# Shaping a minibinder for an Aerococcus phosphoesterase

The only tryptophan in the target, a phosphoesterase sequence from Aerococcus, sits on a helix at the binding site, near an aspartate and a strand bearing a tyrosine. The binder is a 90-residue minibinder. All structures and binding effects here are computed, not measured.

Target sequence: MKILLVSDNHGDQEILDQLASRYHDQVDLMLHLGDSEAKADNLIWSLMDTVKGNMDFESMPTILNYQLTEHCQLTITHGHLYNVNRHLDDLLALAKIEGSQIVAYGHTHIMDYQEINGITVVNPGSISRPRGSYPMGSFAILELAGDQVKGVTFYNRDFEVIVEK

Starting binder: RLLDDGADIRRNVRIGEDGSFTVEQEVRRDDEDSYQEFVRAVQREARRRLRVPFRRFDDIDEVAAFLRELGFDVDFERDGNRQRLEVRRQ

The two are predicted to dock like this:
Amino acid sequence: MKILLVSDNHGDQEILDQLASRYHDQVDLMLHLGDSEAKADNLIWSLMDTVKGNMDFESMPTILNYQLTEHCQLTITHGHLYNVNRHLDDLLALAKIEGSQIVAYGHTHIMDYQEINGITVVNPGSISRPRGSYPMGSFAILELAGDQVKGVTFYNRDFEVIVEK
Amino acid sequence: RLLDDGADIRRNVRIGEDGSFTVEQEVRRDDEDSYQEFVRAVQREARRRLRVPFRRFDDIDEVAAFLRELGFDVDFERDGNRQRLEVRRQ
Repeated sequence: MKILLVSDNHGDQEILDQLASRYHDQVDLMLHLGDSEAKADNLIWSLMDTVKGNMDFESMPTILNYQLTEHCQLTITHGHLYNVNRHLDDLLALAKIEGSQIVAYGHTHIMDYQEINGITVVNPGSISRPRGSYPMGSFAILELAGDQVKGVTFYNRDFEVIVEK
Repeated sequence: RLLDDGADIRRNVRIGEDGSFTVEQEVRRDDEDSYQEFVRAVQREARRRLRVPFRRFDDIDEVAAFLRELGFDVDFERDGNRQRLEVRRQ
């Protein structure tokens, strides 16, 4: 199973349309982690699922869970309600309350992939406004094998691999 | 808990290996905007999981009727602040 994660495009409609056009038939899910600044009825949401970021004012979910298998659940949230600029404790607590093995977030504009207390934590970075060490916007494809995370690949805006983890 | 300050919608999606799925959400207010977001979410999962082309519907009963006509089992529940739709292959 392949899951595309994109976040924090801040009104850049074109990059979302390009991602959907390129990957809609190559991945099983396309998930936007918030701060799209798009309307709730934007046609992109027919192809991607989104959560509400701090710059979004439309009716959108703040927490979205995917029970991917009987034993593997993914929680997505933007992270602005969970203090992710300071630490991951509240985000991890959310994942535990929701019963999830994987939590994906945005907001920091910094790529992240780690395992903490048996929970996989992933952030694709910002596709439009990167704040980490890599000088371009990024997105990610998370791969699962059955109930387990196999890995993540980070890509830049030109669809080139940044890193595989 | 499930709905904090600033949280309008909490959604759960369950995905079956046979293309079955469940969309459930809890909302702060059962208003038109949250209902339309539920209808869109159900249609996204139906298109993705069942690979059925269908026109956009604004009413969950129309979505359910269309899926049943195609031979799927559909259960829909709406109770206060909770909305749930389950789709199964027959």

The binder's first strand pairs with the target's backbone from Thr62 to Gln67, while its first helix faces the target's Trp45 and Asp49. Each mutant is compared with the template, the best design so far. Replacements always refer to the binder.

## 1. D33N and R49Q

Is this mutant predicted to improve on the template? No, it is on par, and the template stays. On the binder's helix, Asn33 only grazes the target's Ser59, as Asp33 does. Gln49 gives up the hydrogen bond from Arg49 to the backbone of the target's Asp28, so that bond appears dispensable.

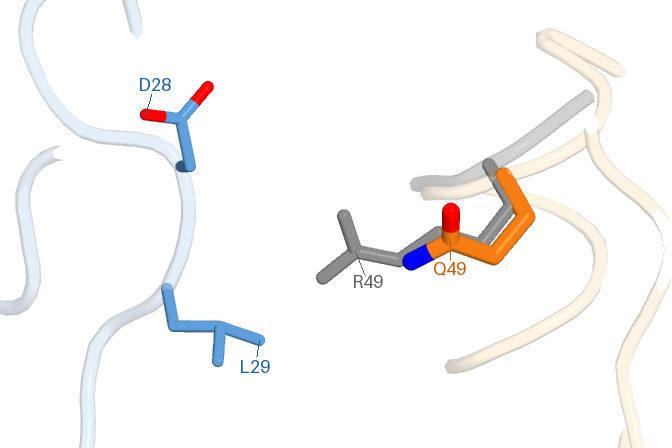
R49Q near the target's Asp28 and Leu29, with the old side chain gray, the new one orange and target residues blue. Dashes in these pictures mark polar contacts in a single prediction; the text follows the consensus of the predictions, so the two can differ.

## 2. N12T

What does N12T do to predicted affinity? It raises it, and this mutant becomes the template. Like the asparagine, the binder's Thr12 hydrogen-bonds to the target's Asn65, but it also packs against that residue. Threonine's branched side chain suits a strand, so it may steady the pairing while keeping a polar group available.

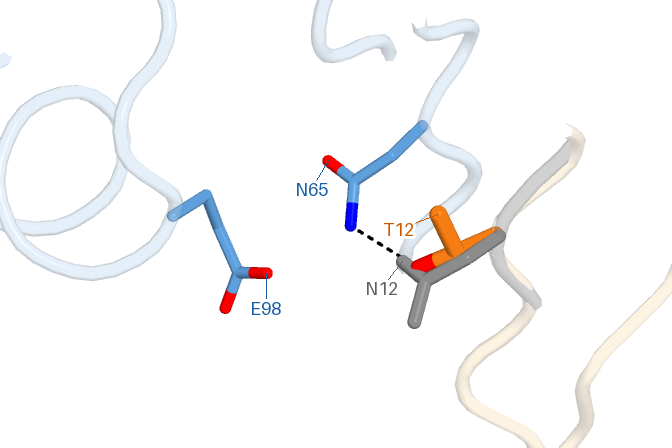
N12T with the target's Asn65 and Glu98.

## 3. I15L and D30F

Do these replacements reduce predicted affinity? No, they raise it, and both enter the template. The binder's Leu15 keeps the isoleucine's backbone hydrogen bond to the target's Gln67 and packs against the target's Tyr66 and Leu68, a natural setting for a nonpolar side chain. Binder loop position 30 has no lasting target contact before or after.

Elsewhere, the binder's Arg11 gains a salt bridge to the target's Asp49, while the binder's Arg48 and Asp8 lose theirs. Leucine offers the more visible explanation, but neither replacement is tested alone.

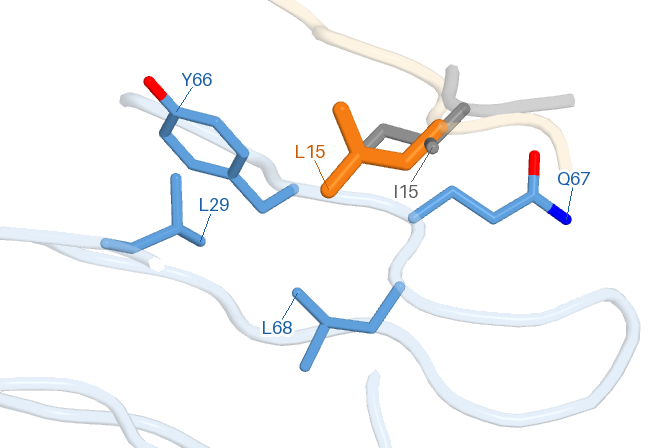
I15L with the target's Leu29, Tyr66, Gln67 and Leu68.

## 4. S34A

Is S34A expected to bind better than the template? No, it is level and is not kept. Serine and alanine at this binder helix position both just brush the target's Ser59, so the hydroxyl seems to contribute little.

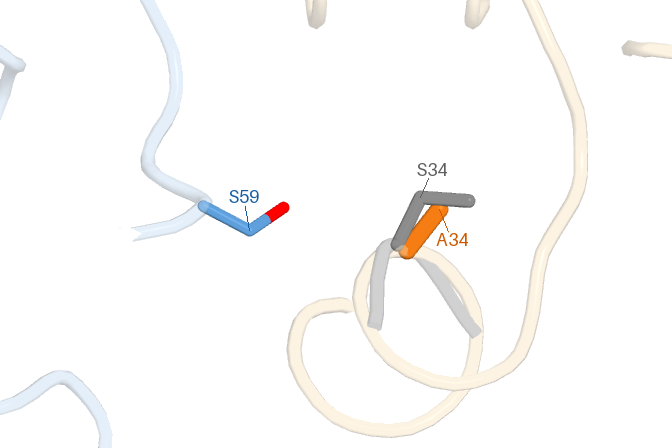
S34A beside the target's Ser59.

## 5. R40Q and R48Y

How do these replacements affect predicted affinity? They leave it about the same, and the template stands. The binder's Gln40 trades the arginine's hydrogen bond and packing at the target's Ala40 for packing on the target's Trp45. The binder's Tyr48 hydrogen-bonds to the backbone of the target's Leu47 instead of Asp28, and packs on both. The new helix contacts may simply offset the old.

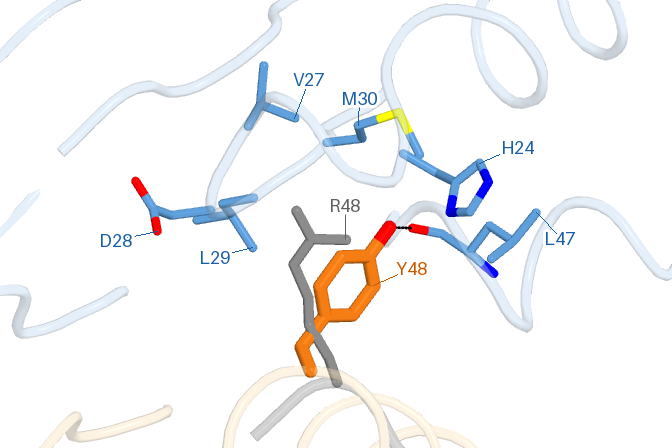
R48Y with target residues including Asp28, Leu29 and Leu47.

## 6. I9W and R44V

Does this pair weaken predicted binding? Yes, by a large margin, and it is discarded. On the binder's strand, Trp9 retains the isoleucine's packing on the target's Ser59, Met60 and Pro61 and its backbone pairing with Thr62.

On the helix, the binder's Arg44 hydrogen-bonds to the backbone of the target's Trp45 and forms a salt bridge with Asp49. Short, uncharged Val44 does neither, touching only the target's Ser46. That loss is a plausible cause, but the bulky tryptophan may share the blame.

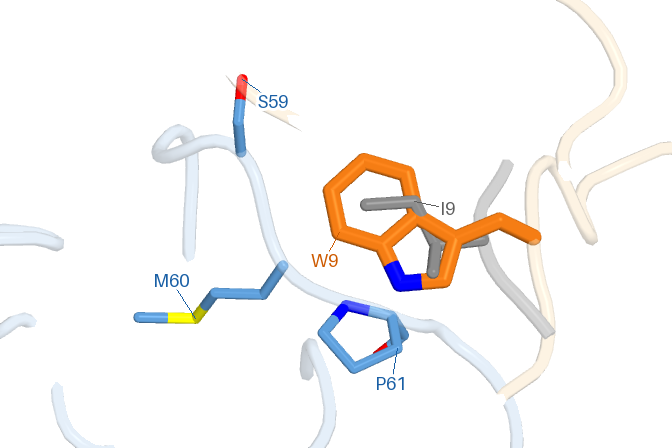
I9W with the target's Ser59, Met60 and Pro61.

## 7. L2M

Is L2M a predicted improvement? No, it is on par and is left out. Leu2, in the binder's opening loop, barely reaches the target's Tyr82, and methionine makes no lasting contact. There seems to be little here to gain or lose.

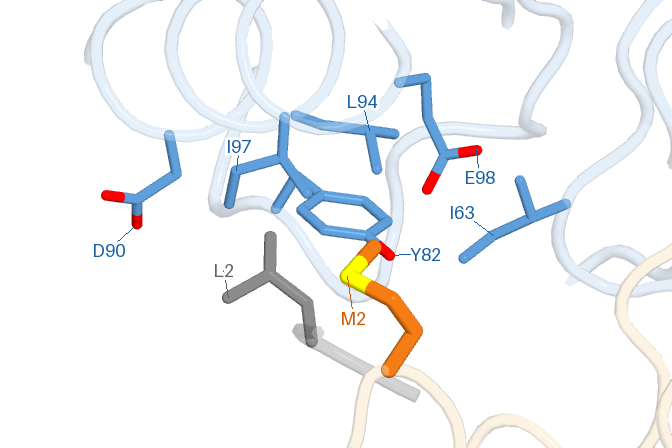
L2M with target residues including Ile63, Tyr82 and Glu98.

## 8. V13F

What happens to predicted affinity with V13F? It falls sharply, so valine stays. Both residues pair with the backbone of the target's Asn65 and Gln67 and pack on its Tyr66. The differences lie elsewhere: the binder's Leu15 loses that tyrosine, and its Arg11 loses the salt bridge to the target's Asp49, although its Arg48 gains one.

This replacement comes alone, so the drop belongs to it. The ring is probably too bulky for this strand position and disturbs its neighbors.

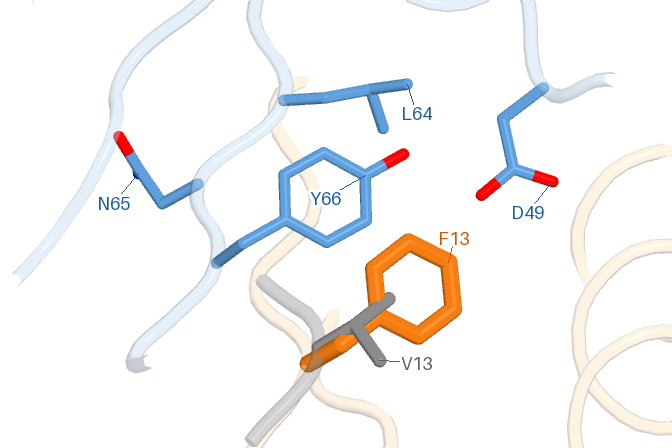
V13F with the target's Asp49, Leu64, Asn65 and Tyr66.

## 9. L3Y

Does L3Y lower predicted affinity? No, it leaves it much as it is, and the template is unchanged. The binder's Leu3 skims the target's Thr62 and Ile63, while tyrosine finds no steady partner. A larger side chain in this loop does not by itself extend the interface.

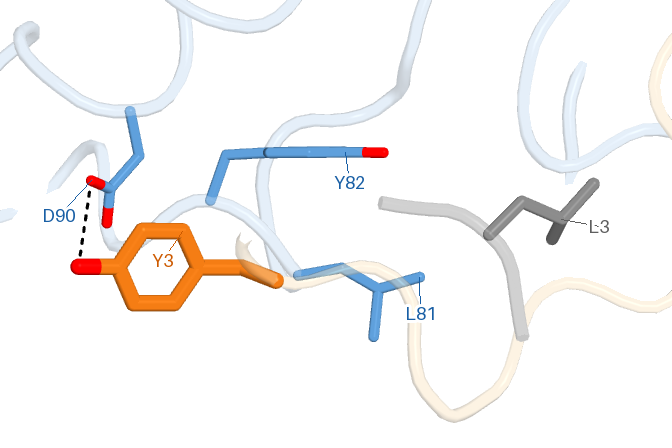
L3Y, with the old binder laid onto the new pose, near the target's Leu81, Tyr82 and Asp90.

## 10. R1Q

Is R1Q modelled as a better binder than the template? No, the two are comparable, and arginine stays. The binder's first residue hardly touches the target's Glu98 in either form, so its positive charge probably matters little.

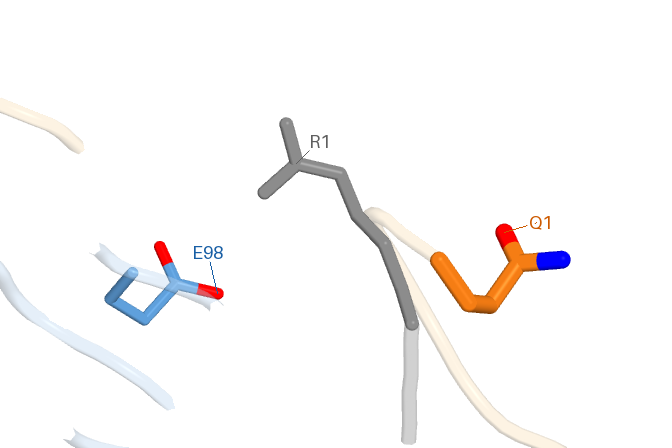
R1Q near the target's Glu98.

## 11. R44F and E45D

What do these replacements do to computed affinity? They leave it roughly unchanged, and neither is kept. The binder's Phe44 loses the arginine's polar bonds but packs broadly on the target's Leu29 and Ser46 through Asp49. Meanwhile, the binder's Arg40 takes over the bonds to the target's Trp45 and Asp49. Broad packing and a substitute arginine may together cover the loss.

The binder's Asp45 behaves like the glutamate, hydrogen-bonding to the target's Tyr66 while staying near the like charge of its Asp49.

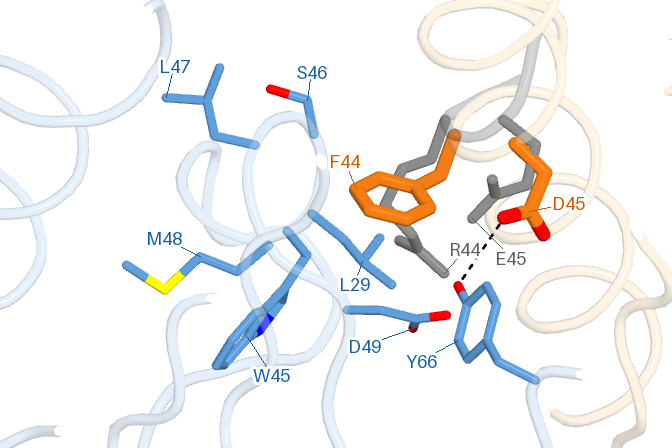
R44F and E45D with target residues including Leu29, Trp45, Asp49 and Tyr66.

## 12. L15M

Does L15M reduce expected affinity? No, it holds about steady, and the template keeps leucine. The binder's Met15 preserves backbone pairing with the target's Gln67 and packing on Leu68, though it loses Tyr66. This end of the strand appears to accept another flexible nonpolar side chain.

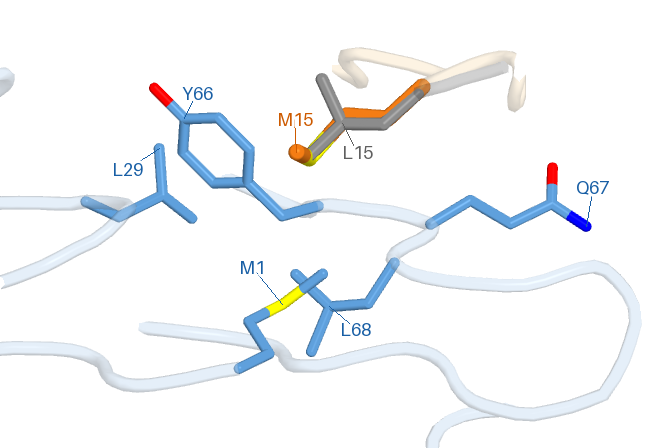
L15M with target residues including Tyr66, Gln67 and Leu68.

## 13. R10K and R44Q

Is this mutant predicted to outdo the template? No, it is a step backward and is dropped. On the binder's strand, Lys10 preserves the arginine's packing on the target's Ile63 and its salt bridge to Glu98. The binder's Gln44 keeps only packing on the target's Ser46, losing the bonds to Trp45 and Asp49.

The binder's Arg11 also loses its bridge to the target's Asp49, though Arg48 gains one. Position 44 is the likelier cause, since glutamine supplies neither arginine's charge nor phenylalanine's broad surface, but it is not isolated.

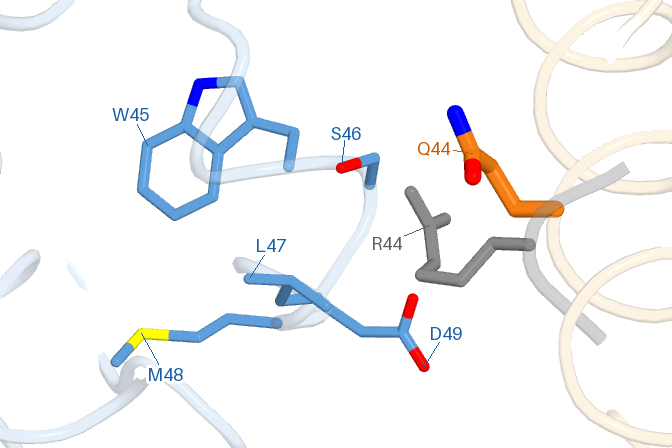
R44Q with the target's stretch from Trp45 to Asp49.

## 14. D4P and E37S

What effect does this pair have on predicted affinity? It raises it, and the mutant becomes the template. In the binder's opening loop, Pro4 packs on the target's Ile63, where aspartate has no steady contact. On the helix, Ser37 gives up the glutamate's packing on the target's Pro61 but removes a negative charge close to the target's Asp49.

The binder's Asp8 also regains its salt bridge to the target's Lys52. Added nonpolar contact and reduced repulsion are both reasonable explanations, and this mutant cannot separate them.

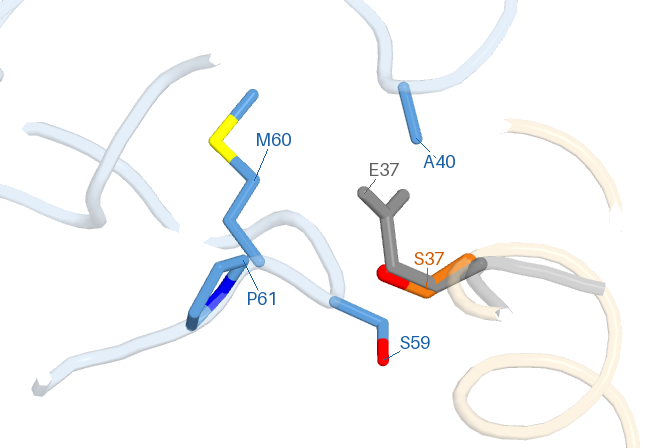
E37S with the target's Ala40, Ser59, Met60 and Pro61.

## 15. V13A and D33Y

Do these replacements reduce computed affinity? Yes, they do, and both are set aside. The binder's Ala13 keeps valine's backbone pairing and still touches the target's Tyr66, but the binder's Glu45 no longer packs on that ring. The binder's Tyr33 adds packing and a hydrogen bond at the target's Ser59, which aspartate only grazes.

Alanine is smaller and less suited to strands than valine. Together with V13F, this suggests that position 13 needs a medium size, although D33Y may contribute to the drop.

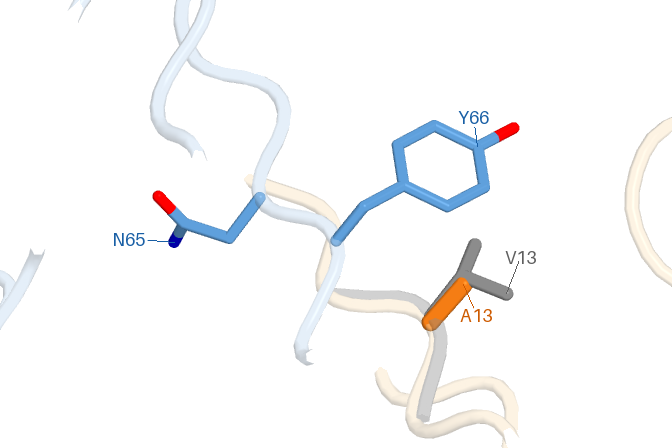
V13A with the target's Asn65 and Tyr66.

## 16. A7L and R44E

Is this mutant a predicted improvement on the template? No, it does worse and is not kept. In the binder's loop, Leu7 adds the target's Ile63 to alanine's contact with Thr62, while the binder's Pro4 loses Ile63.

The binder's Glu44 packs on the target's Trp45 and Ser46 but forms neither of the arginine's polar bonds. The binder's Arg11 loses its salt bridge to the target's Asp49 too. An acid near that aspartate is probably unfavorable, though A7L may also play a part.

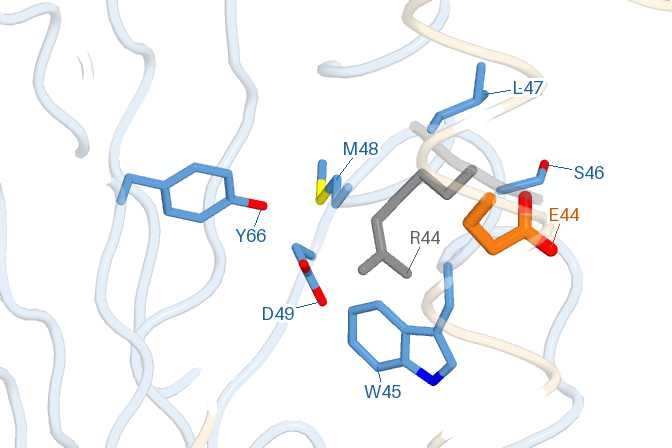
R44E with target residues including Trp45, Ser46 and Asp49.

## 17. R1S

What does R1S do to modelled affinity? It leaves it about the same, so the template stands. Neither residue holds a contact with the target, which agrees with R1Q in suggesting a tolerant binder terminus.

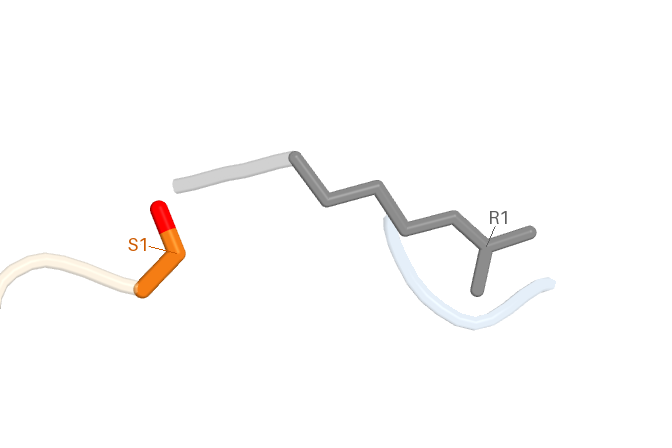
R1S, with the old binder laid onto the new pose and no target residue close enough to draw.

## The resulting design

The best design comes from mutant 14 and carries D4P, N12T, I15L, D30F and E37S. It is predicted to bind far better than the starting binder, with a confidently modelled interface.

Final binder: RLLPDGADIRRTVRLGEDGSFTVEQEVRRFDEDSYQSFVRAVQREARRRLRVPFRRFDDIDEVAAFLRELGFDVDFERDGNRQRLEVRRQ

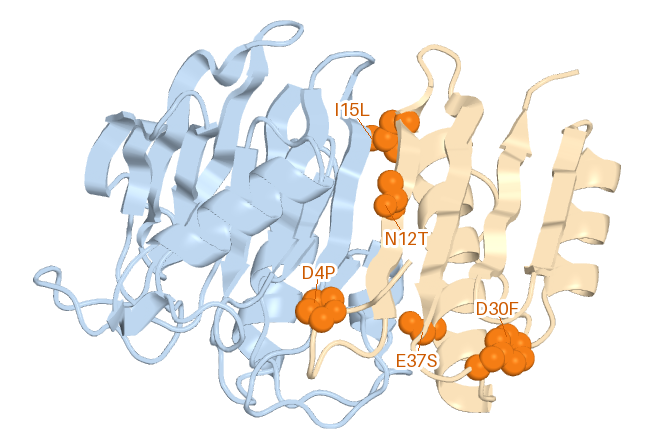
The whole final complex, with the target pale blue, the binder pale orange and side chains that differ from the start as orange spheres.

## What this target wants

The predictions favor a binder strand, residues 9 to 15, paired with the target's backbone from Thr62 to Gln67. Along it, they favor threonine at 12 against the target's Asn65, valine at 13 against Tyr66, and leucine or methionine at 15 near Leu68. The modelled strand also places isoleucine at 9 on the target's Pro61, with positive side chains at 10 and 11 for the target's Glu98 and Asp49.

On the binder's helix, they favor arginine at 44, reaching the target's Trp45 backbone and Asp49. Phenylalanine is tolerated there in a mutant where the binder's Arg40 supplies those bonds. Proline at 4 with serine at 37 is favored as a pair, and phenylalanine at 30 only in the company of leucine at 15.

The clearest thing to avoid is a bulky ring at binder position 13. Alanine there, tryptophan at 9, and valine, glutamine or glutamate at 44 are also suspect, though each appears only alongside another replacement. Changes to the binder's first three residues make little predicted difference.